# Reading nanobody swaps against a sulfur carrier subunit

The target is the molybdopterin synthase sulfur carrier subunit from Arcobacteraceae.

Target sequence: MAKVYIPRTLRLFTNGDFEIILGGEKISDVVSNLVGKYQDLENYIFTNEGRLKSFVNIYLNEEDIKRLDNLETKVYDDDKILLVPSITD

Starting nanobody binder, numbered sequentially along the chain: QVQLQESGGGLVQPGGSLRLSCAASGDISKFIEVGWYRQSPGKQRELVATIEFGGFTNHVYSVKGRFTISRENAKNAWYLQMNSLKPEDTGVYYCHALTFRYGNSWGQGTQVTVSS

The predicted pose of the binder on its target:
């Protein structure tokens, strides 16, 4: 299972949890499981159309998933996933 | 493995200032979070301030307006500027880093004493 790290700005929606262990074969699975566990995150992460909001970045280990296969990026055991909201310039 | 070393602690009068520095001896270019914690005598270690990978800074309420965490881009160092120091700020200050590659790393601590 992968470890998902929640930034402080989003920990209001995870009851203060910083590290969450979730399953999934790919990033889309892991994110769906995250929202399933913490439903208040859904509107922060997804558009009304179910797409990832453009200002929500996801890192798998040291790489932005945009440099990988985006939501189809495969996830293996002990992978680390970080949610990163963009800071407006 | 990341090794962290604090500097800049010392004895200071109430109202004074100190600047703490943390130097990392490993690659932390891809961090999840860096920060400062402190431990007063007889108390548990508590968070003081953090910088998240995305650049957001966080300060606990008791130090807001007095302490400022900062990091220099492309350097393995971050800082805590401490102004308007109070006796209750006395304690051992630890720098902390959480990275993708090495997990949690802690410094050995630097003593800050605020005494009249």
């Amino acid at each position: 299972m992968a470890k998902v790290y929640i930034p402080r700005t989003l920990r209001l929606f995870t009851n203060g949890d910083f590290e969450i262990i979730l399953g999934g074969e790919k990033i889309s699975d892991v994110v769906s499981n995250l929202v399933g566990k913490y439903q208040d995150l859904e509107n922060y992460i997804f558009t009304n159309e179910g797409r990832l909001k453009s200002f929500v970045n996801i890192y798998l280990n040291e790489e932005d998933i945009k440099r990988l296969d985006n939501l189809e990026t495969k996830v293996y055991d002990d992978d680390k996933i970080l949610l990163v909201p963009s800071i407006t310039d | 493995q990341v090794q962290l070393q604090e500097s800049g602690g010392g004895l200071v009068q109430p109202g004074g200032s100190l600047r703490l520095s943390c130097a990392a001896s490993g690659d932390i270019s891809k961090f999840i979070e860096v920060g400062w914690y402190r431990q007063s005598p007889g108390k548990q270690r508590e968070l003081v301030a953090t910088i998240e990978f995305g650049g957001f800074t966080n300060h606990v309420y008791s130090v807001k307006g007095r302490f400022t965490i900062s990091r220099e881009n492309a350097k393995n160092a971050w800082y805590l500027q401490m102004n308007s120091l109070k006796p209750e700020d006395t304690g051992v200050y630890y720098c902390h880093a959480l990275t993708f590659r090495y997990g949690n790393s802690w410094g050995q601590g630097t003593q800050v004493t605020v005494s009249s």

Every structure and binding outcome here is a computer prediction, not a measurement.

## Candidate 1: F53V/L98F

Do you think the swaps F53V/L98F push predicted affinity up or down from the baseline, the best design so far and for now the starting nanobody?

Result: Up, and this becomes the baseline.

In the binder's CDR2 loop, F53 lies against target Y59, L82 and V84, a hydrophobic strand surface. The smaller valine keeps only V84. In CDR3, F98 meets the same target residues as leucine did, Y5 and F18, and its ring may suit these aromatic partners better. Elsewhere, binder E52 and G54 gain hydrogen bonds to the backbone of target T9 and I87, and binder E33 now packs against target R8. Neither swap can be credited alone.

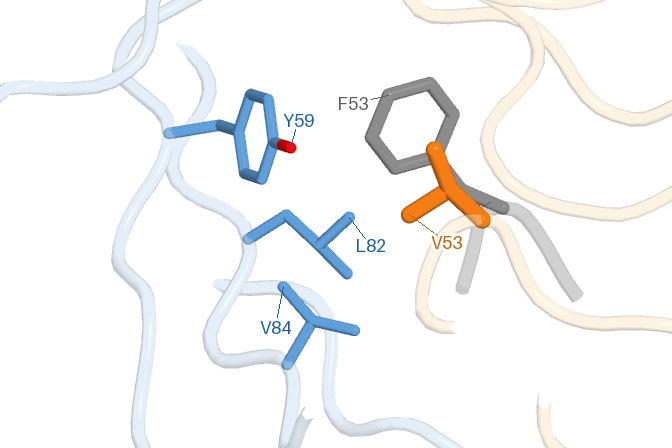
F53V beside target Y59, L82 and V84, with the old side chain gray, the new one orange and target residues blue. Here and below, any dashes link polar atoms that lie close in one sampled model; the text counts only contacts that most of the models share.

## Candidate 2: G54K/G55L

Up, down or flat: what does G54K/G55L do to predicted binding?

Result: Far down. The baseline stays.

The model finds no reliable placement for this binder. In the baseline, these CDR2 glycines sit by target I87, with G54 making a backbone-to-backbone hydrogen bond and G55 just brushing it. Glycine allows close approach and unusual backbone angles, so two sizeable side chains may crowd or reshape the turn.

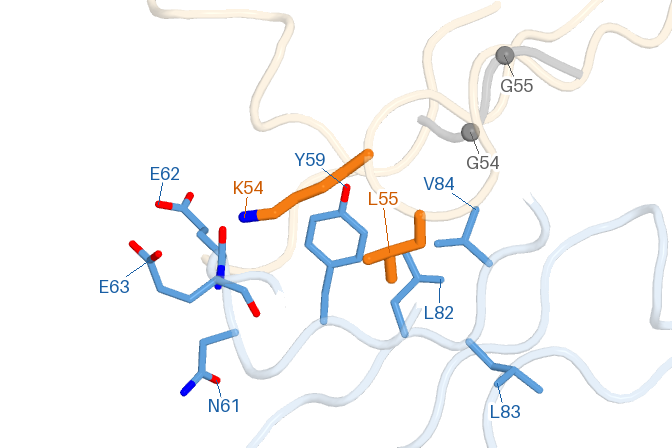
G54K/G55L laid onto the baseline pose, near target Y59, N61, E62, E63, L82, L83 and V84.

## Candidate 3: E52N/F98M

Does modelled binding get better or worse with E52N/F98M?

Result: Much worse, most likely, so both swaps are dropped.

Binder E52 rests against target P7 and R8 and hydrogen-bonds to the backbone of R8 and T9. Asparagine is shorter and uncharged, and may not reach those groups. Methionine at binder 98 stays hydrophobic but gives up the ring facing target Y5 and F18. With no dependable structure, the two effects cannot be separated.

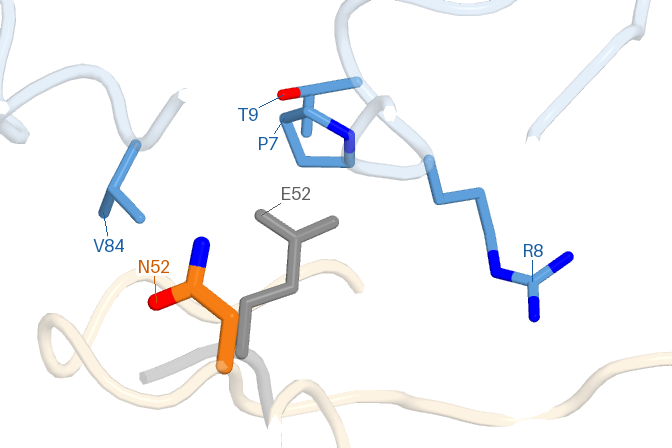
E52N beside target P7, R8, T9 and V84.

## Candidate 4: F56S/F100M

Is F56S/F100M predicted to bind more tightly than the baseline?

Result: No, predicted binding is far weaker. The baseline holds.

Binder F56, in CDR2, covers target T9, P85, S86 and I87. Binder F100, in CDR3, lies against target Y59, E62, K80 and L82, and its backbone hydrogen-bonds to K80. The swaps remove a ring from each loop, and the complex becomes uncertain. Flexible methionine may fill the F100 site poorly, though the serine could also contribute.

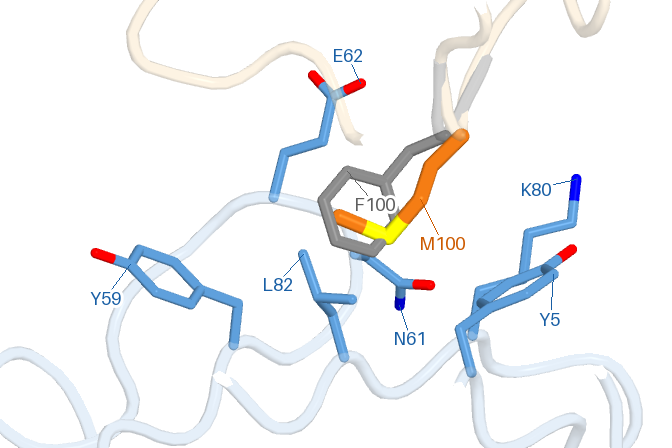
F100M among target Y5, Y59, N61, E62, K80 and L82.

## Candidate 5: E52D/F56V

Would E52D/F56V give you a better predicted binder than you have now?

Result: No, a much worse one, and it is set aside.

Aspartate keeps the charge of binder E52 but is one carbon shorter, which could put the backbone of target R8 and T9 out of reach. Valine at binder 56 offers less surface to target T9 and I87. No convincing pose emerges, which hints that charge alone is not enough at 52.

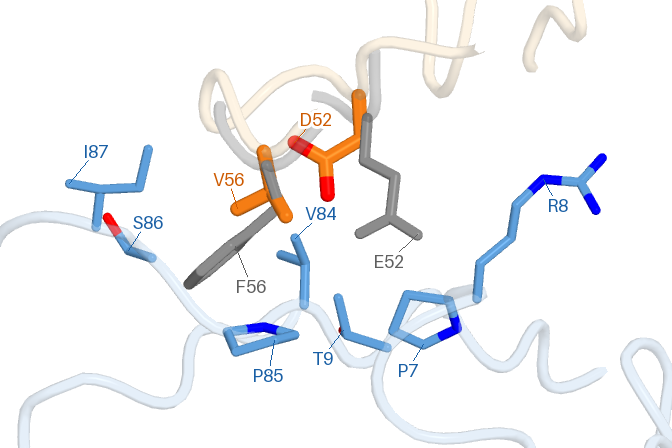
E52D/F56V laid onto the baseline pose, near target P7, R8, T9 and V84 through I87.

## Candidate 6: G55P/F56L

How does G55P/F56L alter the binder's modelled recognition of the target?

Result: Recognition worsens sharply, leaving the baseline in place.

Leucine is a fairly conservative replacement for binder F56, which contacts target T9 and P85 through I87. Proline, however, restricts the backbone where binder G55 leaves it free. A distorted CDR2 turn is a plausible reason the model cannot settle this complex.

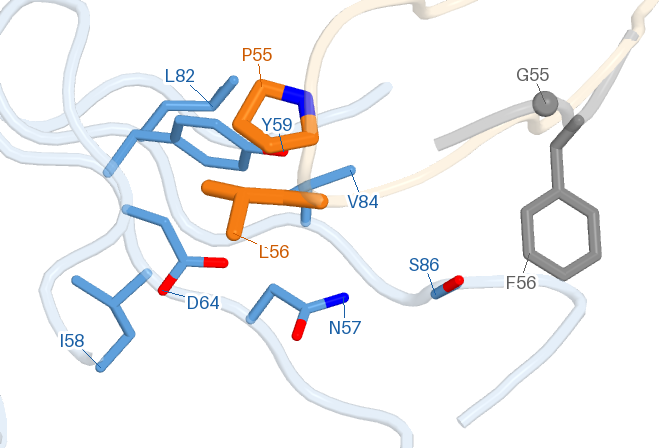
G55P/F56L laid onto the baseline pose, near target N57, I58, Y59, D64, L82, V84 and S86.

## Candidate 7: F56G/N58E

In your view, does F56G/N58E move expected affinity up or down?

Result: Down, by a wide margin. Neither swap is kept.

Binder N58 only grazes target R8, and a glutamate might in principle pair with that arginine, but no trustworthy pose supports this. Binder E33 and E52 already surround R8, so another acid may be unwelcome. Glycine at binder 56 also removes the side chain facing target T9 and I87, and may loosen the loop.

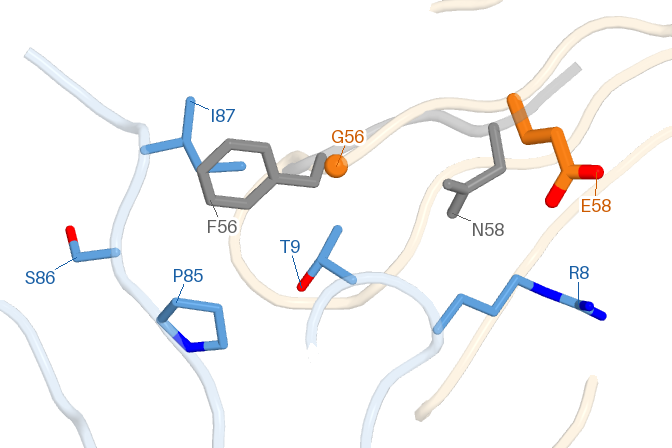
F56G/N58E near target R8, T9, P85, S86 and I87.

## Candidate 8: E33D/T50A

Is predicted binding up, down or flat with E33D/T50A?

Result: Steeply down, so the baseline stands.

Both binder residues meet R8 on the target's helix. E33, in CDR1, forms a salt bridge with it, and T50, in CDR2, sits against it. Shortening both may withdraw the charge partner and the support together, which would explain why the binder no longer docks convincingly.

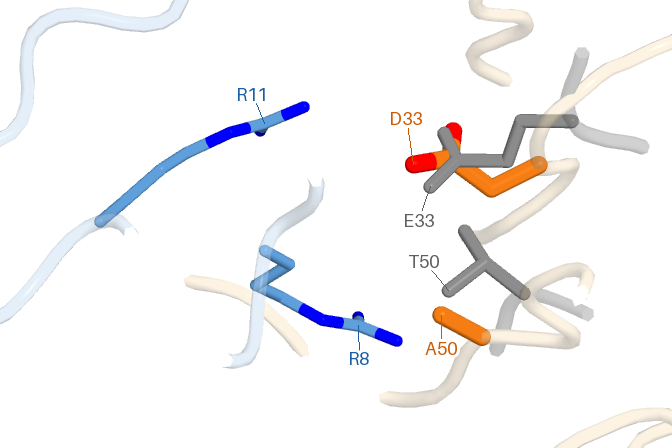
E33D/T50A beside target R8 and R11.

## Candidate 9: G55H/N58D

Would you expect better or worse binding from G55H/N58D?

Result: Far worse, the model suggests. The baseline is unchanged.

The original binder residues make only glancing contact, G55 with target I87 and N58 with target R8, so lost contacts hardly explain why the pose becomes unreliable. The candidate does repeat two earlier features, a side chain in the glycine turn and an extra acid near R8. Either could be responsible.

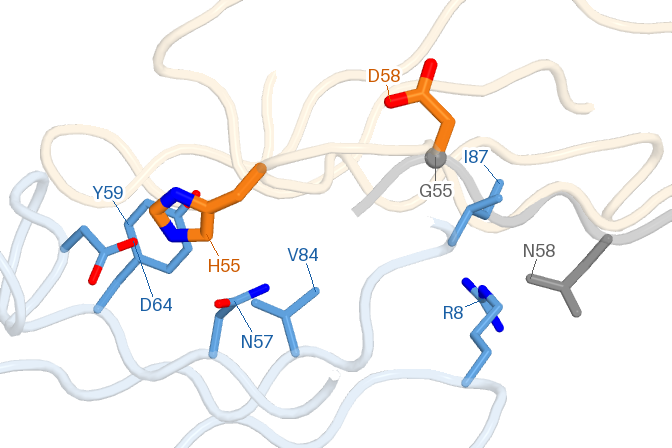
G55H/N58D laid onto the baseline pose, near target R8, N57, Y59, D64, V84 and I87.

## Candidate 10: G54H/F98L

Does G54H/F98L grip the target more tightly than the baseline in the model?

Result: No, modelled binding is much weaker, and the pair is discarded.

F98L restores the starting leucine opposite target Y5 and F18. Leucine worked there in a docked complex before, which casts more suspicion on G54H for the absence of a credible pose. A histidine ring may not fit where the binder's backbone bonds to target I87.

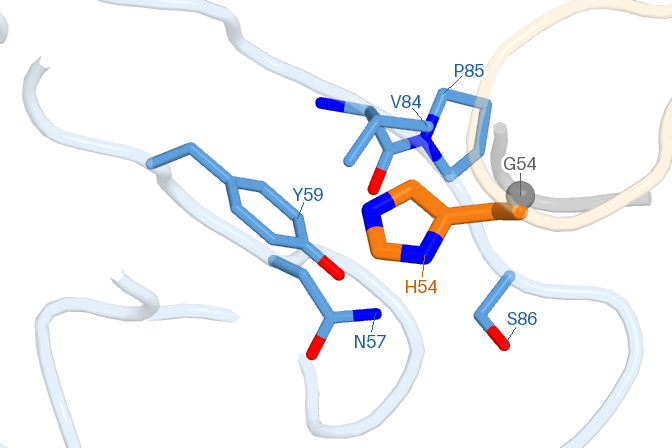
G54H laid onto the baseline pose, near target N57, Y59, V84, P85 and S86.

## Candidate 11: V53L/N58Y

Going by the predictions, would ordering V53L/N58Y get you a better binder?

Result: Yes, a far better one. It becomes the baseline.

Binder V53 reaches only target V84. Leucine spans Y59, L82 and V84, recovering the contacts of the original phenylalanine with a smaller side chain. At binder 58, tyrosine turns a light touch on target R8 into real packing, and aromatic rings are good partners for arginine's flat, charged tip. Both changes plausibly help, but their shares are unknown.

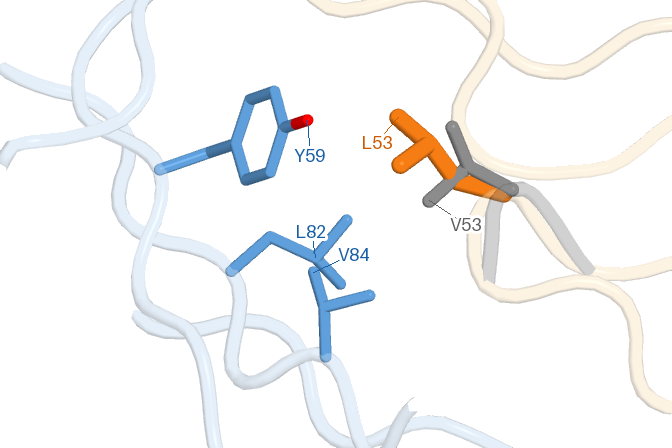
V53L against target Y59, L82 and V84.

## Candidate 12: G54R/Y58K

What does G54R/Y58K do to predicted recognition of the target?

Result: Recognition deteriorates badly. Candidate 11 remains the baseline.

Binder G54 now skims target V84 through I87, probably leaving little room for arginine. Lysine at binder 58 replaces the ring against target R8 with a like charge. Crowding and repulsion are both reasonable guesses, as the model offers no firm arrangement to inspect.

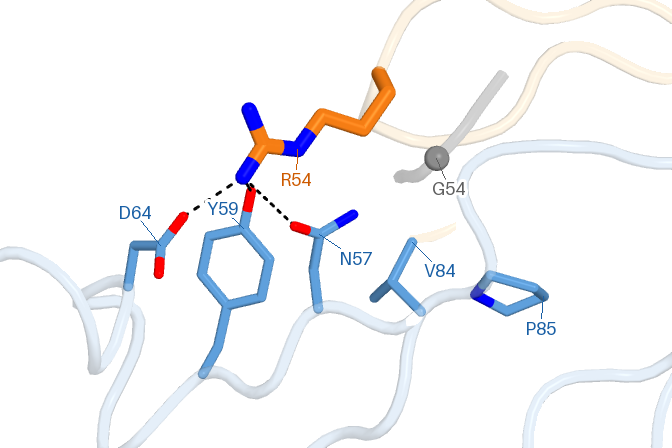
G54R near target N57, Y59, D64, V84 and P85.

## Candidate 13: G54L/F100Y

Which way would you say G54L/F100Y pushes computed affinity?

Result: Down, a long way, and neither swap carries forward.

Binder F100 now nestles among target N61, E62, K80 and L82. Tyrosine adds only a hydroxyl, which might be awkward in a snug site. But G54L again puts bulk in the binder's turn beside target V84 through I87, and that alone could leave the complex unresolved. This says little about tyrosine itself.

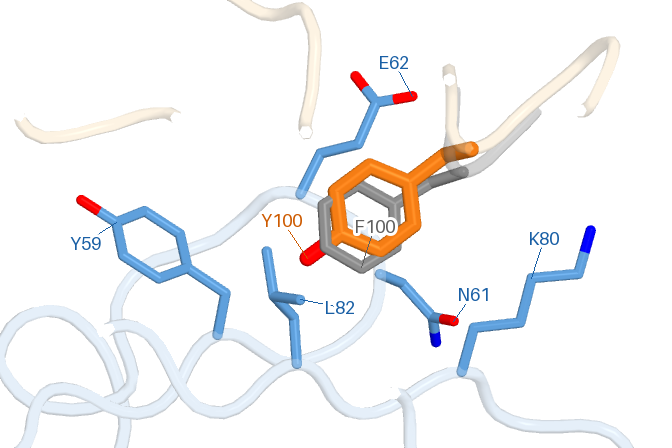
F100Y among target Y59, N61, E62, K80 and L82.

## Candidate 14: F56Q/R101K

Up, down or flat: where does F56Q/R101K take predicted binding?

Result: Up, making this the new baseline.

Binder F56 covers target T9 and P85 through I87, whereas glutamine only brushes T9 and I87. In CDR3, R101 forms a salt bridge with target E62, whereas lysine simply rests against it. Elsewhere, binder T50 gains a hydrogen bond to target R8, while binder E52 loses its bond to the backbone of target T9.

These contacts do not readily explain the gain. They do show that a ring at 56 is dispensable in this baseline, so the losses in candidates 4 to 7 may owe much to the accompanying swaps.

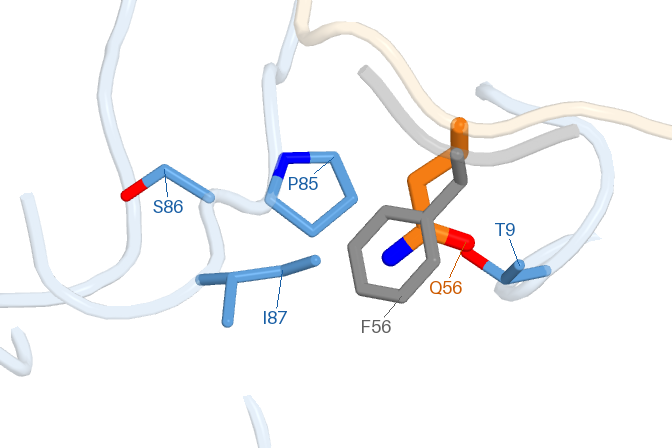
F56Q beside target T9, P85, S86 and I87.

## Candidate 15: E52H/K101Y

Is binding predicted to get better or worse with E52H/K101Y?

Result: Much worse, in all likelihood. The baseline stays.

Histidine replaces the binder glutamate that lies against target P7 and bonds to the backbone of R8. Tyrosine removes the binder's positive charge beside target E62. Either could unsettle the pose, but this is another replacement of E52 that leaves the model unable to place the binder.

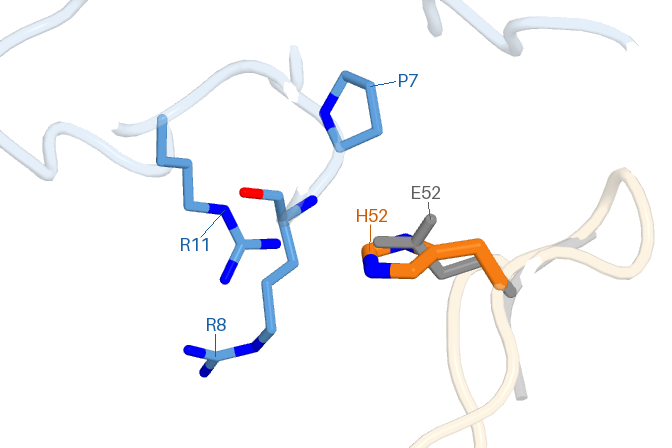
E52H near target P7, R8 and R11.

## Candidate 16: G103D/N104E

Should G103D/N104E bind more tightly than the baseline?

Result: No, it is predicted to bind far more weakly and is not kept.

Neither CDR3 residue touches the target consistently, so contacts cannot account for the loss of a reliable pose. Replacing the glycine may reshape the loop carrying binder F98 and F100, or the two new acids may be repelled by target E62 and E63.

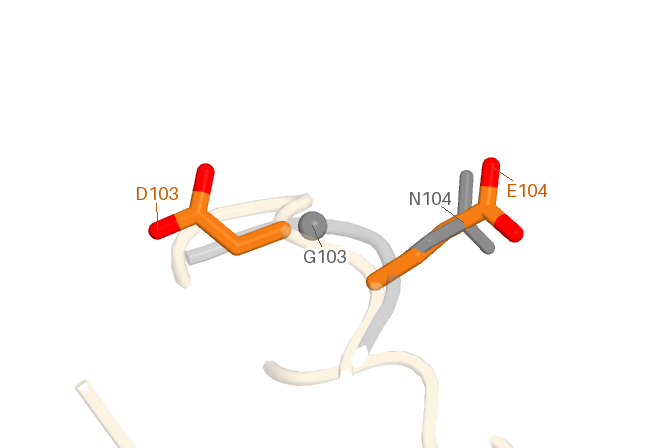
G103D/N104E laid onto the baseline pose, with no target residue close enough to draw.

## Candidate 17: G55W/G103D

Would the model rate G55W/G103D a better binder than the baseline?

Result: No, a far worse one. The baseline is retained.

Neither binder glycine has a lasting target contact in the baseline, yet the candidate has no convincing docked structure. The cause may be indirect, with these glycines letting CDR2 and CDR3 take the shapes that present their other side chains.

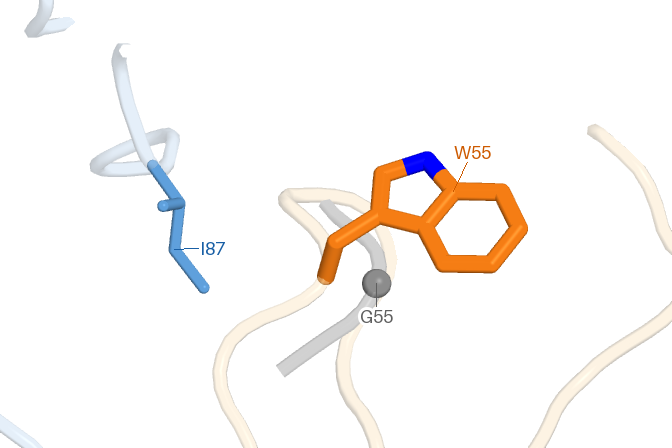
G55W near target I87.

## The final design

The best design overall is candidate 14, which carries F53L/F56Q/N58Y/L98F/R101K relative to the start. It is predicted to bind far better than the starting nanobody, and its interface is modelled with confidence.

Final sequence: QVQLQESGGGLVQPGGSLRLSCAASGDISKFIEVGWYRQSPGKQRELVATIELGGQTYHVYSVKGRFTISRENAKNAWYLQMNSLKPEDTGVYYCHAFTFKYGNSWGQGTQVTVSS

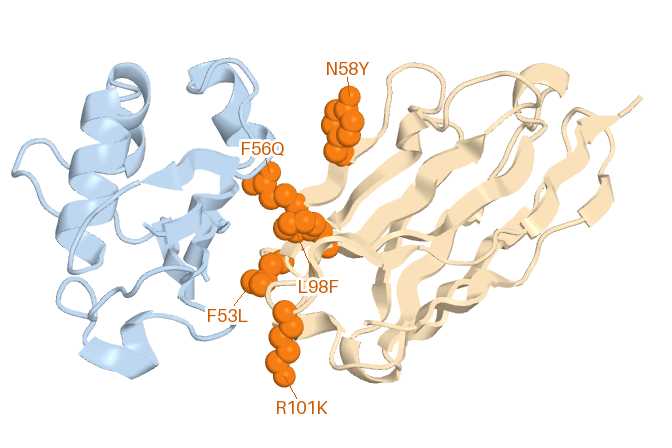
The final complex, with the target pale blue, the binder pale orange and side chains that differ from the start shown as orange spheres.

## What this target wants from a binder

Because the swaps came in pairs, preferences at single positions are inferences.

The predictions favor surrounding target R8. Binder E33 supplies a salt bridge, T50 a hydrogen bond, E52 a bond to its backbone and Y58 an aromatic face.

They also favor hydrophobic cover for the target's strands. Binder L53 spans target Y59, L82 and V84, binder I32 meets target Y5 and L82, and binder F98 faces target Y5 and F18. Binder F100 sits among target N61, E62, K80 and L82, with its backbone bonded to K80.

Positive side chains appear to suit the target's acidic loop. Binder K30 and K101 lie against target E62, and K30 forms a salt bridge with target E63. Binder position 56 can be polar, at least as glutamine alongside K101.

The predictions argue against shortening binder E33 and T50 together, replacing E52, placing either charge at 58 or giving up F100. They most consistently favor keeping the binder's glycines at 54, 55 and 103, since every candidate that replaces one fares far worse, even where the glycine has no steady contact with the target.